# Nanobody variants against a BolA family transcriptional regulator

The target is a BolA family transcriptional regulator from Alphaproteobacteria: MPQLTDRLSRIHELLTEAFQPVELEITDDSAKHAGHAGARPEGETHYSVRIISAAFEGLSRVQIQRSVMLALQQEFDTGLHALALKANAPKS

The starting nanobody, numbered sequentially along its chain, is: QLQLVESGGGLVQPGGSLRLSCEASGFIGEVLWDYWYRQAPGKQRELVAFITAGGSINYADSVKGRFTISRDNAKNTVYLQMNSLRPEDTAIYYCAKDIRSGRRSQIYWGKGTPVTVSS

A model of the two together, with the target as the first chain:
Amino acid sequence: MPQLTDRLSRIHELLTEAFQPVELEITDDSAKHAGHAGARPEGETHYSVRIISAAFEGLSRVQIQRSVMLALQQEFDTGLHALALKANAPKS
Amino acid sequence: QLQLVESGGGLVQPGGSLRLSCEASGFIGEVLWDYWYRQAPGKQRELVAFITAGGSINYADSVKGRFTISRDNAKNTVYLQMNSLRPEDTAIYYCAKDIRSGRRSQIYWGKGTPVTVSS
Repeated sequence: MPQLTDRLSRIHELLTEAFQPVELEITDDSAKHAGHAGARPEGETHYSVRIISAAFEGLSRVQIQRSVMLALQQEFDTGLHALALKANAPKS
Repeated sequence: QLQLVESGGGLVQPGGSLRLSCEASGFIGEVLWDYWYRQAPGKQRELVAFITAGGSINYADSVKGRFTISRDNAKNTVYLQMNSLRPEDTAIYYCAKDIRSGRRSQIYWGKGTPVTVSS
């Protein structure tokens, strides 16, 4: 039986498989932008992500952001409009 | 509130077996993924196994063929059957759940159950 997935669930899967995070918080912020420029009637356009992963150790902030954006490329291609990202390596 | 409680850890000889349980209690949203992680002394926490809401399963290479993750949704319990245990499996084992509640998902962690494999 195929699984029903929405964008939050797909972002979760993509980030978990790519980075195996110890912290992952995803928030659908689309309701805050309903009716404004960039919003779509179907929603699922604006997300906040907080992620902590050892995969980010040794990377610069730009490298971390690029790796996350690449992991989510297909979501940006299909309507993800904005991503607020807080990404760090675990504290040592 | 949501609580995850691991049980079933202990001391076992090499080659032995243990079955870990992770029981969830309290208010639970939609579980996206169930995980087992472990942390050996002086090392970072590492993923051992996961099972998705749809039943897809994956294992770390170091435990493939020896460990089995399973889930009983009626009991809100996730299991890790650990066979052919080795000293390098010694760690605190944590269950974790990624749970969606409304517009938000996040990882919740259990308190851990220690496993020691020693002769």

Every structure and binding outcome here comes from prediction, not measurement.

1. Swapped into the starting design, D98→S is predicted to boost binding greatly. In the binder's CDR3, aspartate and serine both lie against target H12 and hydrogen-bond to it. Elsewhere, binder Q44 gains contact with target P90, while binder I107 loses its backbone hydrogen bond to target L24. These contacts don't explain so large a gain. This variant becomes the running best.

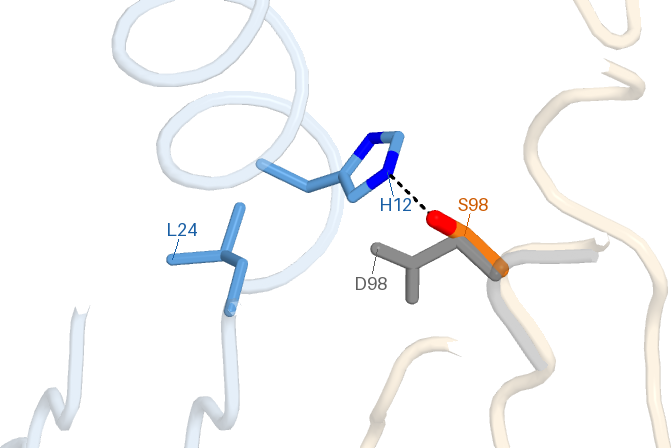
D98→S is shown with target H12 and L24, with the old side chain gray, the new one orange and target residues blue. In every panel, a dashed line is a polar contact in that particular model; the text goes by what most predictions agree on, which may be fewer bonds.

2. Swapping in S105→I is expected to make the nanobody a stronger binder. Serine at this CDR3 position offers only a backbone hydrogen bond to target I26. Isoleucine keeps that bond and rests against L8 and H12 on the target's helix, so the gain plausibly comes from burying a nonpolar side chain there. Binder R100 also gains a hydrogen bond to target S9, and binder I107 recovers its backbone bond. We carry I105 forward alongside S98.

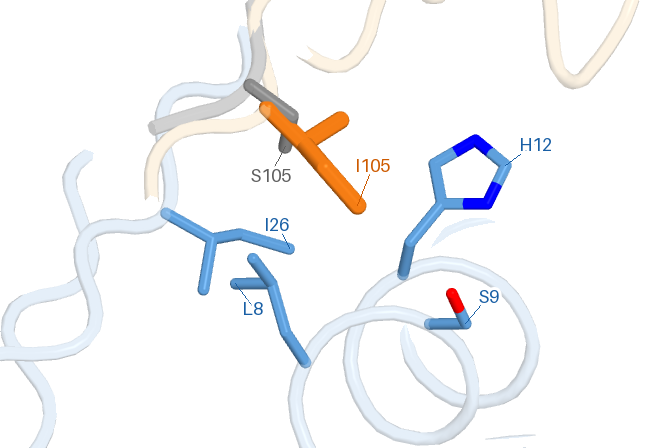
S105→I is shown with target L8, S9, H12 and I26.

3. The likely effect of R100→L/Q106→R/I107→A is that predicted binding gets much weaker. All three sit in CDR3. Leucine at 100 gives up the salt bridge to target D6 and the hydrogen bond to S9. Alanine at 107 keeps the backbone bond to target L24 but no longer nestles against it. Arginine at 106 makes fuller contact with target E25, though near the target's positive R50. We can't divide the blame, and the running best stays.

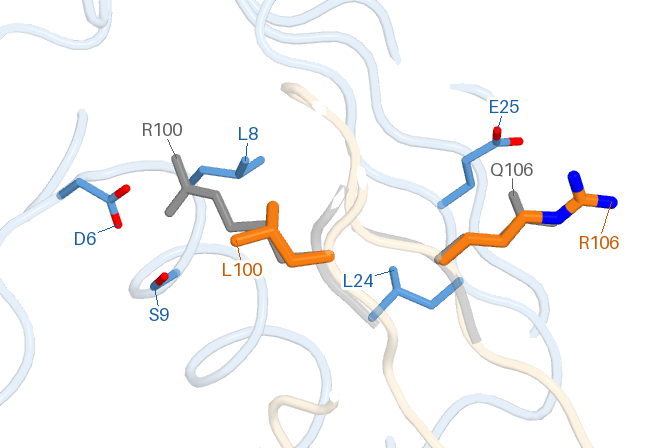
R100→L/Q106→R is shown with target D6, L8, S9, L24 and E25.

4. When S56→R/S98→D/Q106→R is introduced into the running best, modelled binding improves. In CDR2, serine 56 has no steady partner, whereas arginine forms salt bridges with target E13 and E17. The restored D98 keeps the hydrogen bond to target H12. R106 leans on target E25, which glutamine only grazes, but approaches the like-charged target R50. The new salt bridges are an appealing explanation, although no mutation is isolated here. All three go into the running best.

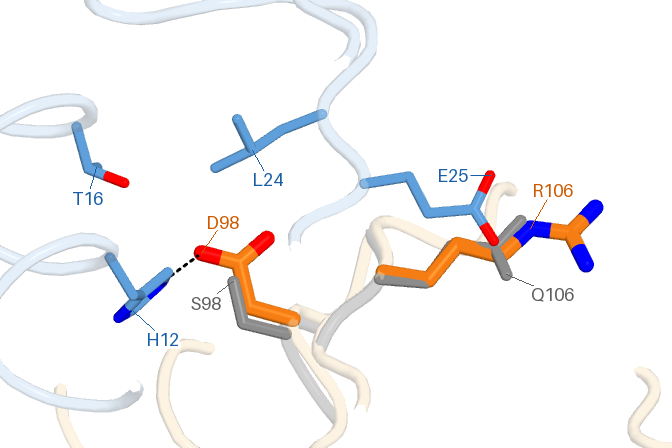
S98→D/Q106→R is shown with target H12, T16, L24 and E25.

5. Swapped into the running best, R100→L is predicted to impair binding. Arginine pairs with target D6, hydrogen-bonds to S9 and lies along L8, while leucine merely brushes L8. Binder R103 picks up contacts with D6 and L8, but apparently doesn't make up the loss. We keep R100.

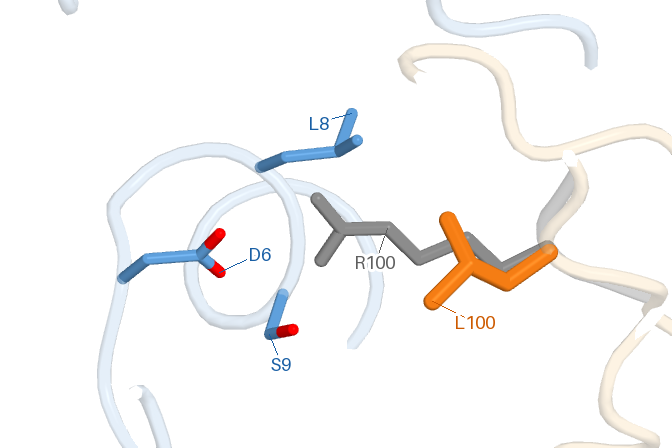
R100→L is shown with target D6, L8 and S9.

6. Swapping in W33→R is expected to leave the nanobody about as good a binder. This CDR1 tryptophan covers target H12, E13, T16 and E17, and hydrogen-bonds to E13. Arginine still touches T16 and forms salt bridges with both glutamates. Charge pairing seems to compensate for the lost ring surface on this acidic stretch of helix. W33 stays.

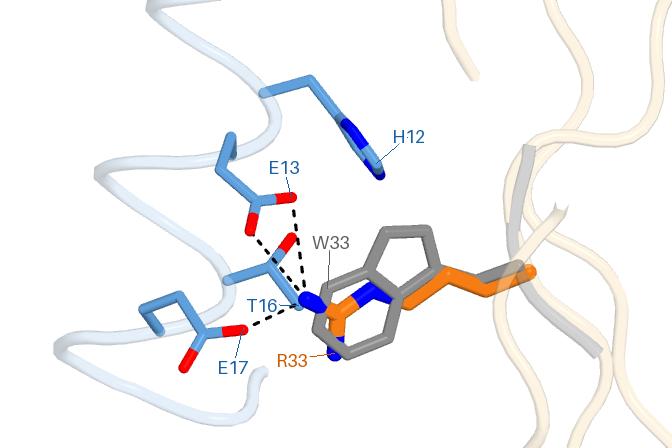
W33→R is shown with target H12, E13, T16 and E17.

7. The predicted effect of R103→I is that binding gets neither clearly stronger nor weaker. This CDR3 residue hydrogen-bonds to target D28 backbone to backbone, which isoleucine does too. It adds contact with target T27 and D28, while the binder's framework Q44 loses its hydrogen bond to target E57. The main chain probably matters more here than the side chain. We keep R103.

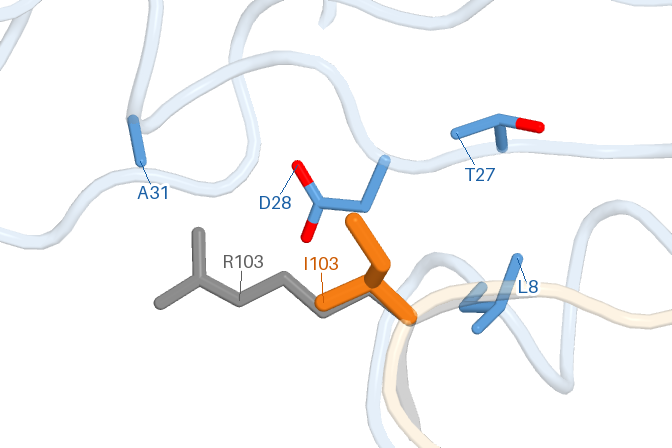
R103→I is shown with target L8, T27, D28 and A31.

8. When D98→L/R103→Y/R106→L is introduced, computed binding is greatly weakened. Leucine at 98 still touches target H12 but cannot hydrogen-bond to it through its side chain, and binder W33 loses its bond to target E13. Tyrosine keeps the backbone link to target D28, and leucine at 106 still meets target E25. Depriving H12 of a polar partner may be costly, but the mutations aren't separated. None is carried forward.

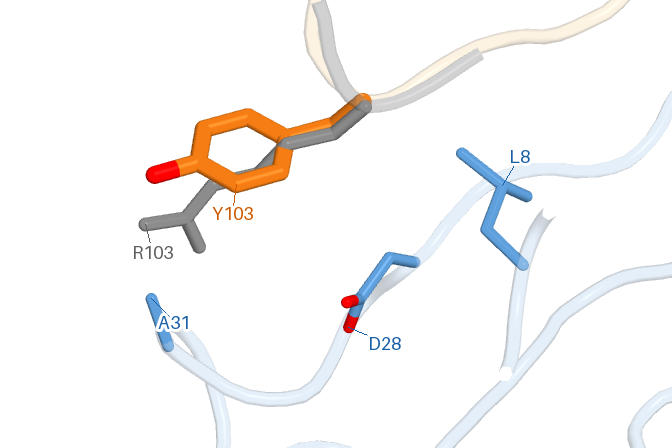
R103→Y is shown with target L8, D28 and A31.

9. Swapped into the running best, I107→M does not appreciably alter predicted binding. Isoleucine lies across target P21, V22, E23 and L24. Methionine rests only against V22, yet preserves the backbone hydrogen bond to L24. This suggests some freedom in the shape of a nonpolar side chain here, provided the backbone stays paired. I107 remains.

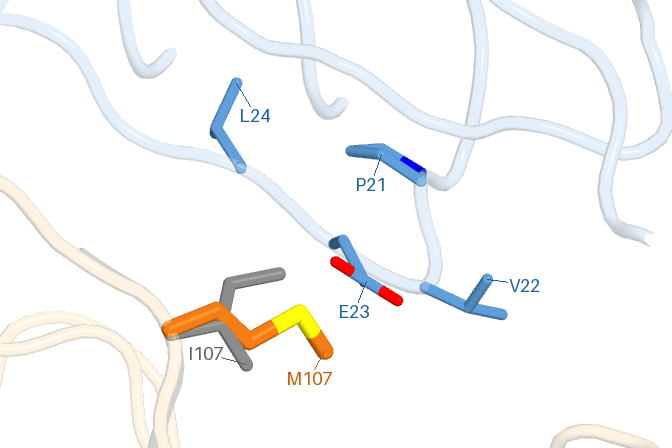
I107→M is shown with target P21, V22, E23 and L24.

10. Swapping in R104→H is expected to give a roughly equal binder. This CDR3 arginine lies against target E25 and forms a salt bridge with it. Histidine stays in contact and offers a hydrogen bond instead, so a polar partner may be enough without a full positive charge. We keep R104.

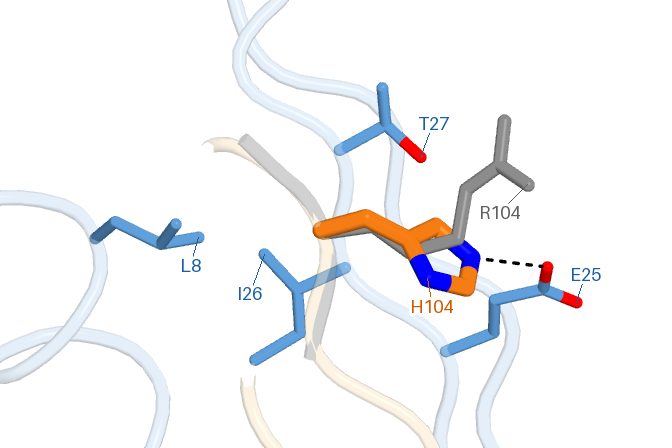
R104→H is shown with target L8, E25, I26 and T27.

11. The predicted effect of I105→Y is that binding gets much weaker. Isoleucine fits against target L8 and H12 while its backbone pairs with I26. With tyrosine, the nanobody can't be placed reliably on the target, so we have no new contacts to read. The large ring may simply not fit between helix and strand. I105 stays.

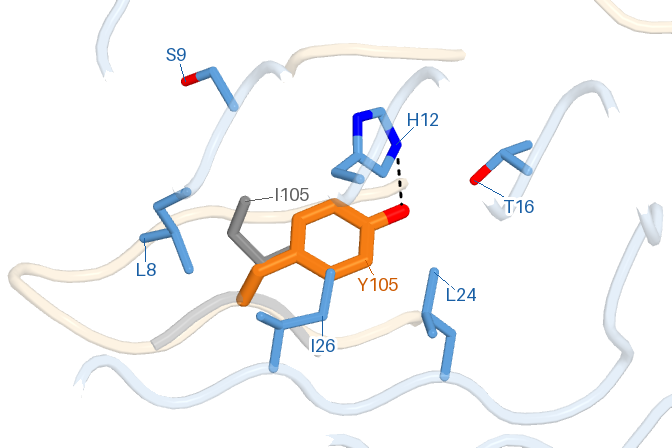
I105→Y is shown with target L8, S9, H12, T16, L24 and I26.

12. When L32→I/R56→L/R103→H is introduced, modelled binding is sharply weakened. Isoleucine at 32, in CDR1, still touches target H12, and histidine keeps the backbone bond to target D28. Leucine at 56, however, loses the salt bridges to target E13 and E17 and finds no stable contact, while binder W33 loses its hydrogen bond to E13. The lost charge pairing is the likeliest cause, though it isn't tested alone. The running best stands.

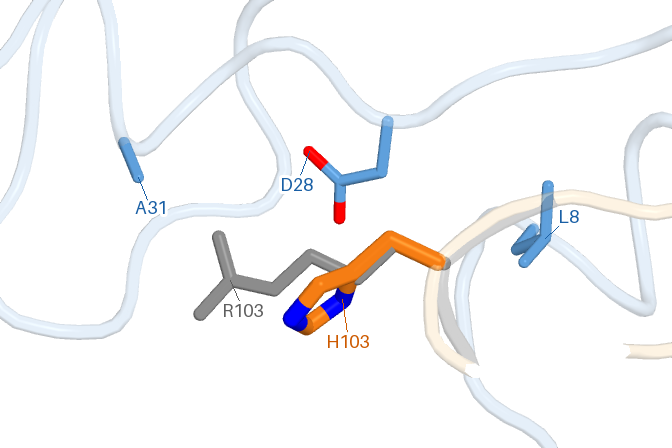
R103→H is shown with target L8, D28 and A31.

13. Swapped into the running best, D98→S/R100→N/I105→R severely impairs predicted binding. The original residues together engage target D6, L8, S9, H12 and I26, but the variant has no trustworthy bound arrangement. Asparagine lacks the charge to pair with D6, and arginine at 105 brings charge where a nonpolar side chain fits. Either could contribute, and we keep none of the three.

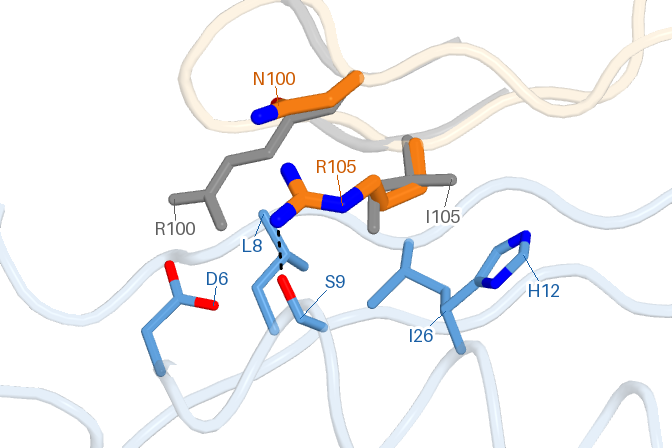
R100→N/I105→R is shown with target D6, L8, S9, H12 and I26.

14. Swapping in R104→Q/I105→P/I107→L is expected to leave a far weaker binder. In the running best, this stretch follows the target's strand, with backbone bonds to L24 and I26 and a salt bridge to E25. The variant's placement is too uncertain to give contacts. Proline has no backbone NH and could disrupt strand pairing, but that is an inference from a combined change. We set the variant aside.

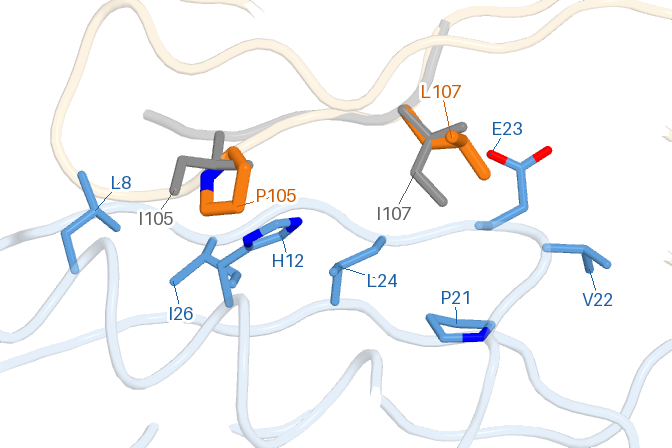
I105→P/I107→L, laid onto the earlier design's pose, is shown with target L8, H12, P21 through L24, and I26.

15. The likely effect of R100→I is that computed binding gets weaker. Isoleucine keeps contact with target L8 but loses the polar links to D6 and S9, and binder R103 again steps in at D6 and L8. Since leucine also falls short, arginine's charged, hydrogen-bonding tip appears to be what counts. R100 stays.

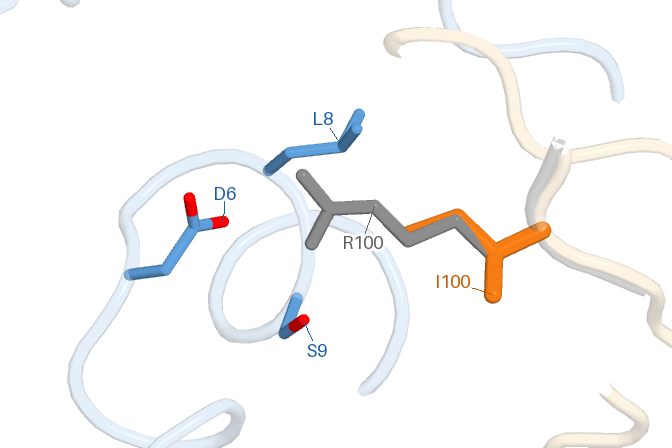
R100→I is shown with target D6, L8 and S9.

16. When R56→N/R103→H/I105→N is introduced, predicted binding is greatly weakened. No dependable complex emerges, so we can reason only from what is removed. Position 56 loses the charge that pairs with target E13 and E17, and position 105 loses its nonpolar surface for target L8 and H12. Histidine at 103 could in principle still make the backbone bond. The running best is unchanged.

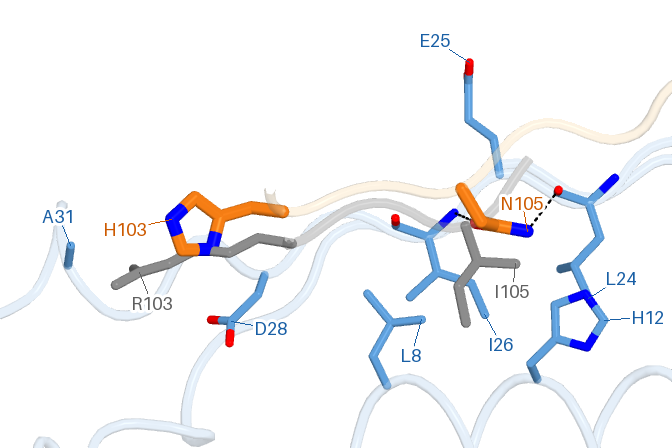
R103→H/I105→N is shown with target L8, H12, L24, E25, I26, D28 and A31.

17. Swapped into the running best, I105→S is predicted to impair binding heavily. This return to the starting residue preserves the backbone bond to target I26 but gives up contact with L8 and H12. Binder W33 and R100 also lose hydrogen bonds to target E13 and S9, respectively. New bonds from binder Y35 to target H12 and from binder Y37 to target P21 evidently don't compensate. The isoleucine side chain itself seems important, and we keep it.

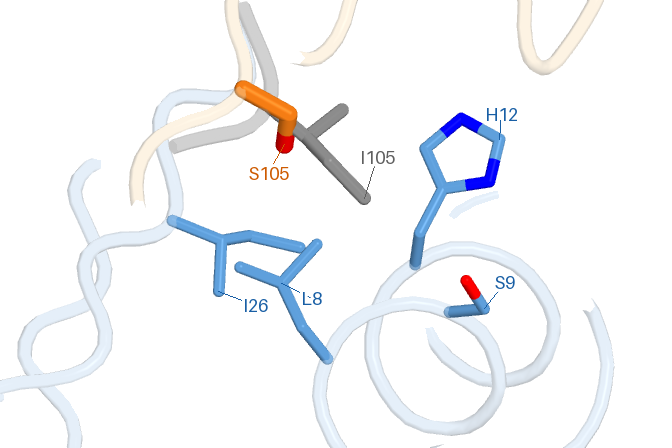
I105→S is shown with target L8, S9, H12 and I26.

18. Swapping in W33→K/R103→Y/I105→M is expected to make a much weaker binder. Lysine only skims target T16, in place of tryptophan's broad cover of the helix. Binder L32 also loses touch with target H12, and binder R56 loses its bridge to target E17. Methionine still reaches target L8 and H12, adding S9, and the backbone bonds at 103 and 105 survive. The contacts point toward position 33, without clearing the other mutations. We keep none.

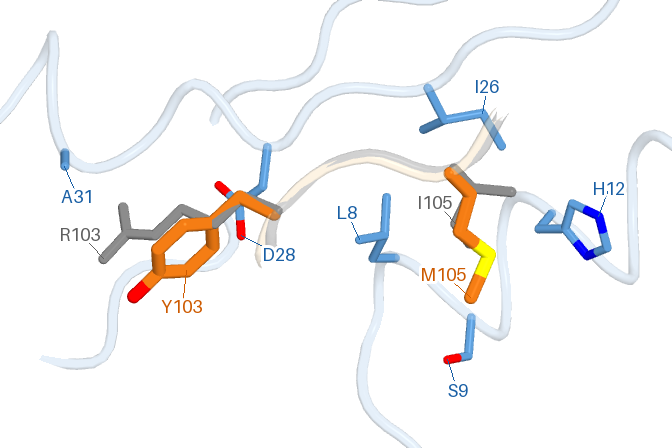
R103→Y/I105→M is shown with target L8, S9, H12, I26, D28 and A31.

19. The predicted effect of L32→T/W33→T/R100→F is that binding gets far weaker. The original CDR1 pair covers the target's helix from H12 to E17, while R100 holds target D6, L8 and S9. The variant can't be positioned with confidence. Small threonines probably cover less of the helix, and phenylalanine cannot form a salt bridge, but their separate costs are unknown. The running best stays.

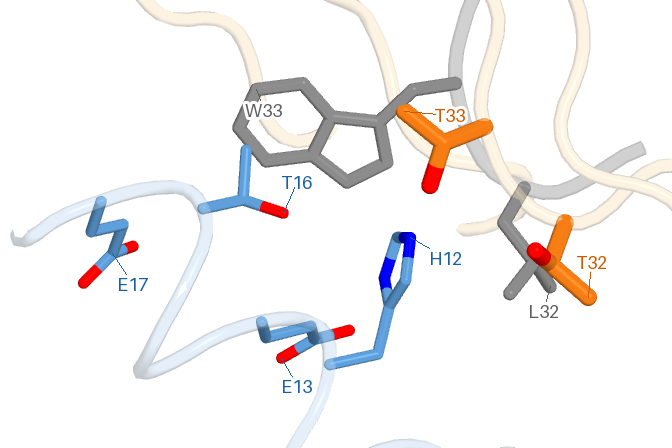
L32→T/W33→T is shown with target H12, E13, T16 and E17.

The best design overall is variant 4, which differs from the start by S56→R/S105→I/Q106→R. It has a confidently modelled interface and is predicted to bind far better than the start.

Its sequence is: QLQLVESGGGLVQPGGSLRLSCEASGFIGEVLWDYWYRQAPGKQRELVAFITAGGRINYADSVKGRFTISRDNAKNTVYLQMNSLRPEDTAIYYCAKDIRSGRRIRIYWGKGTPVTVSS

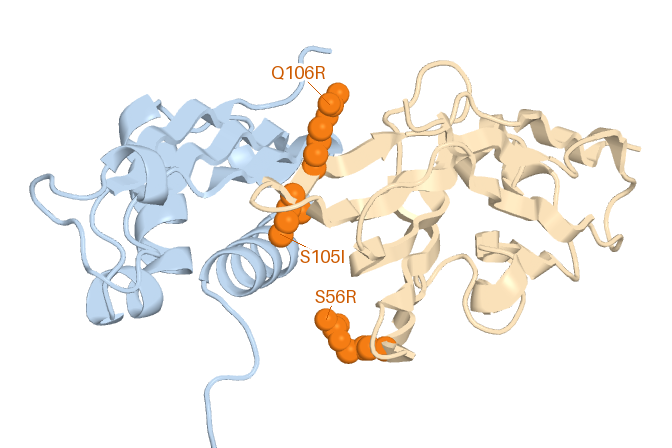
The whole final complex shows the target in pale blue and the binder in pale orange, with side chains that differ from the start as orange spheres.

So what does this target want from a binder? The predictions favor a CDR3 that runs along the target's strand, with the backbones of binder 103, 105 and 107 bonded to target D28, I26 and L24. Framework W109 and Q44 extend the interface to target V22 and E57. The clearest side-chain preference is for isoleucine at binder 105, against target L8 and H12, where both small serine and bulky tyrosine fare much worse.

Along the target's helix, the predictions favor arginine at binder 100 for D6 and S9 and, on evidence from combined mutations, arginine at binder 56 for E13 and E17. Binder 33 accepts tryptophan or arginine, and the favored designs give target H12 a small hydrogen-bonding partner at binder 98. There is more freedom at binder 103, 104 and 107, where isoleucine, histidine and methionine, respectively, change little. The things to avoid are trading the helix-facing charges for nonpolar side chains, disturbing the fit at 105 and, less certainly, shrinking the CDR1 contacts or putting proline in the paired strand.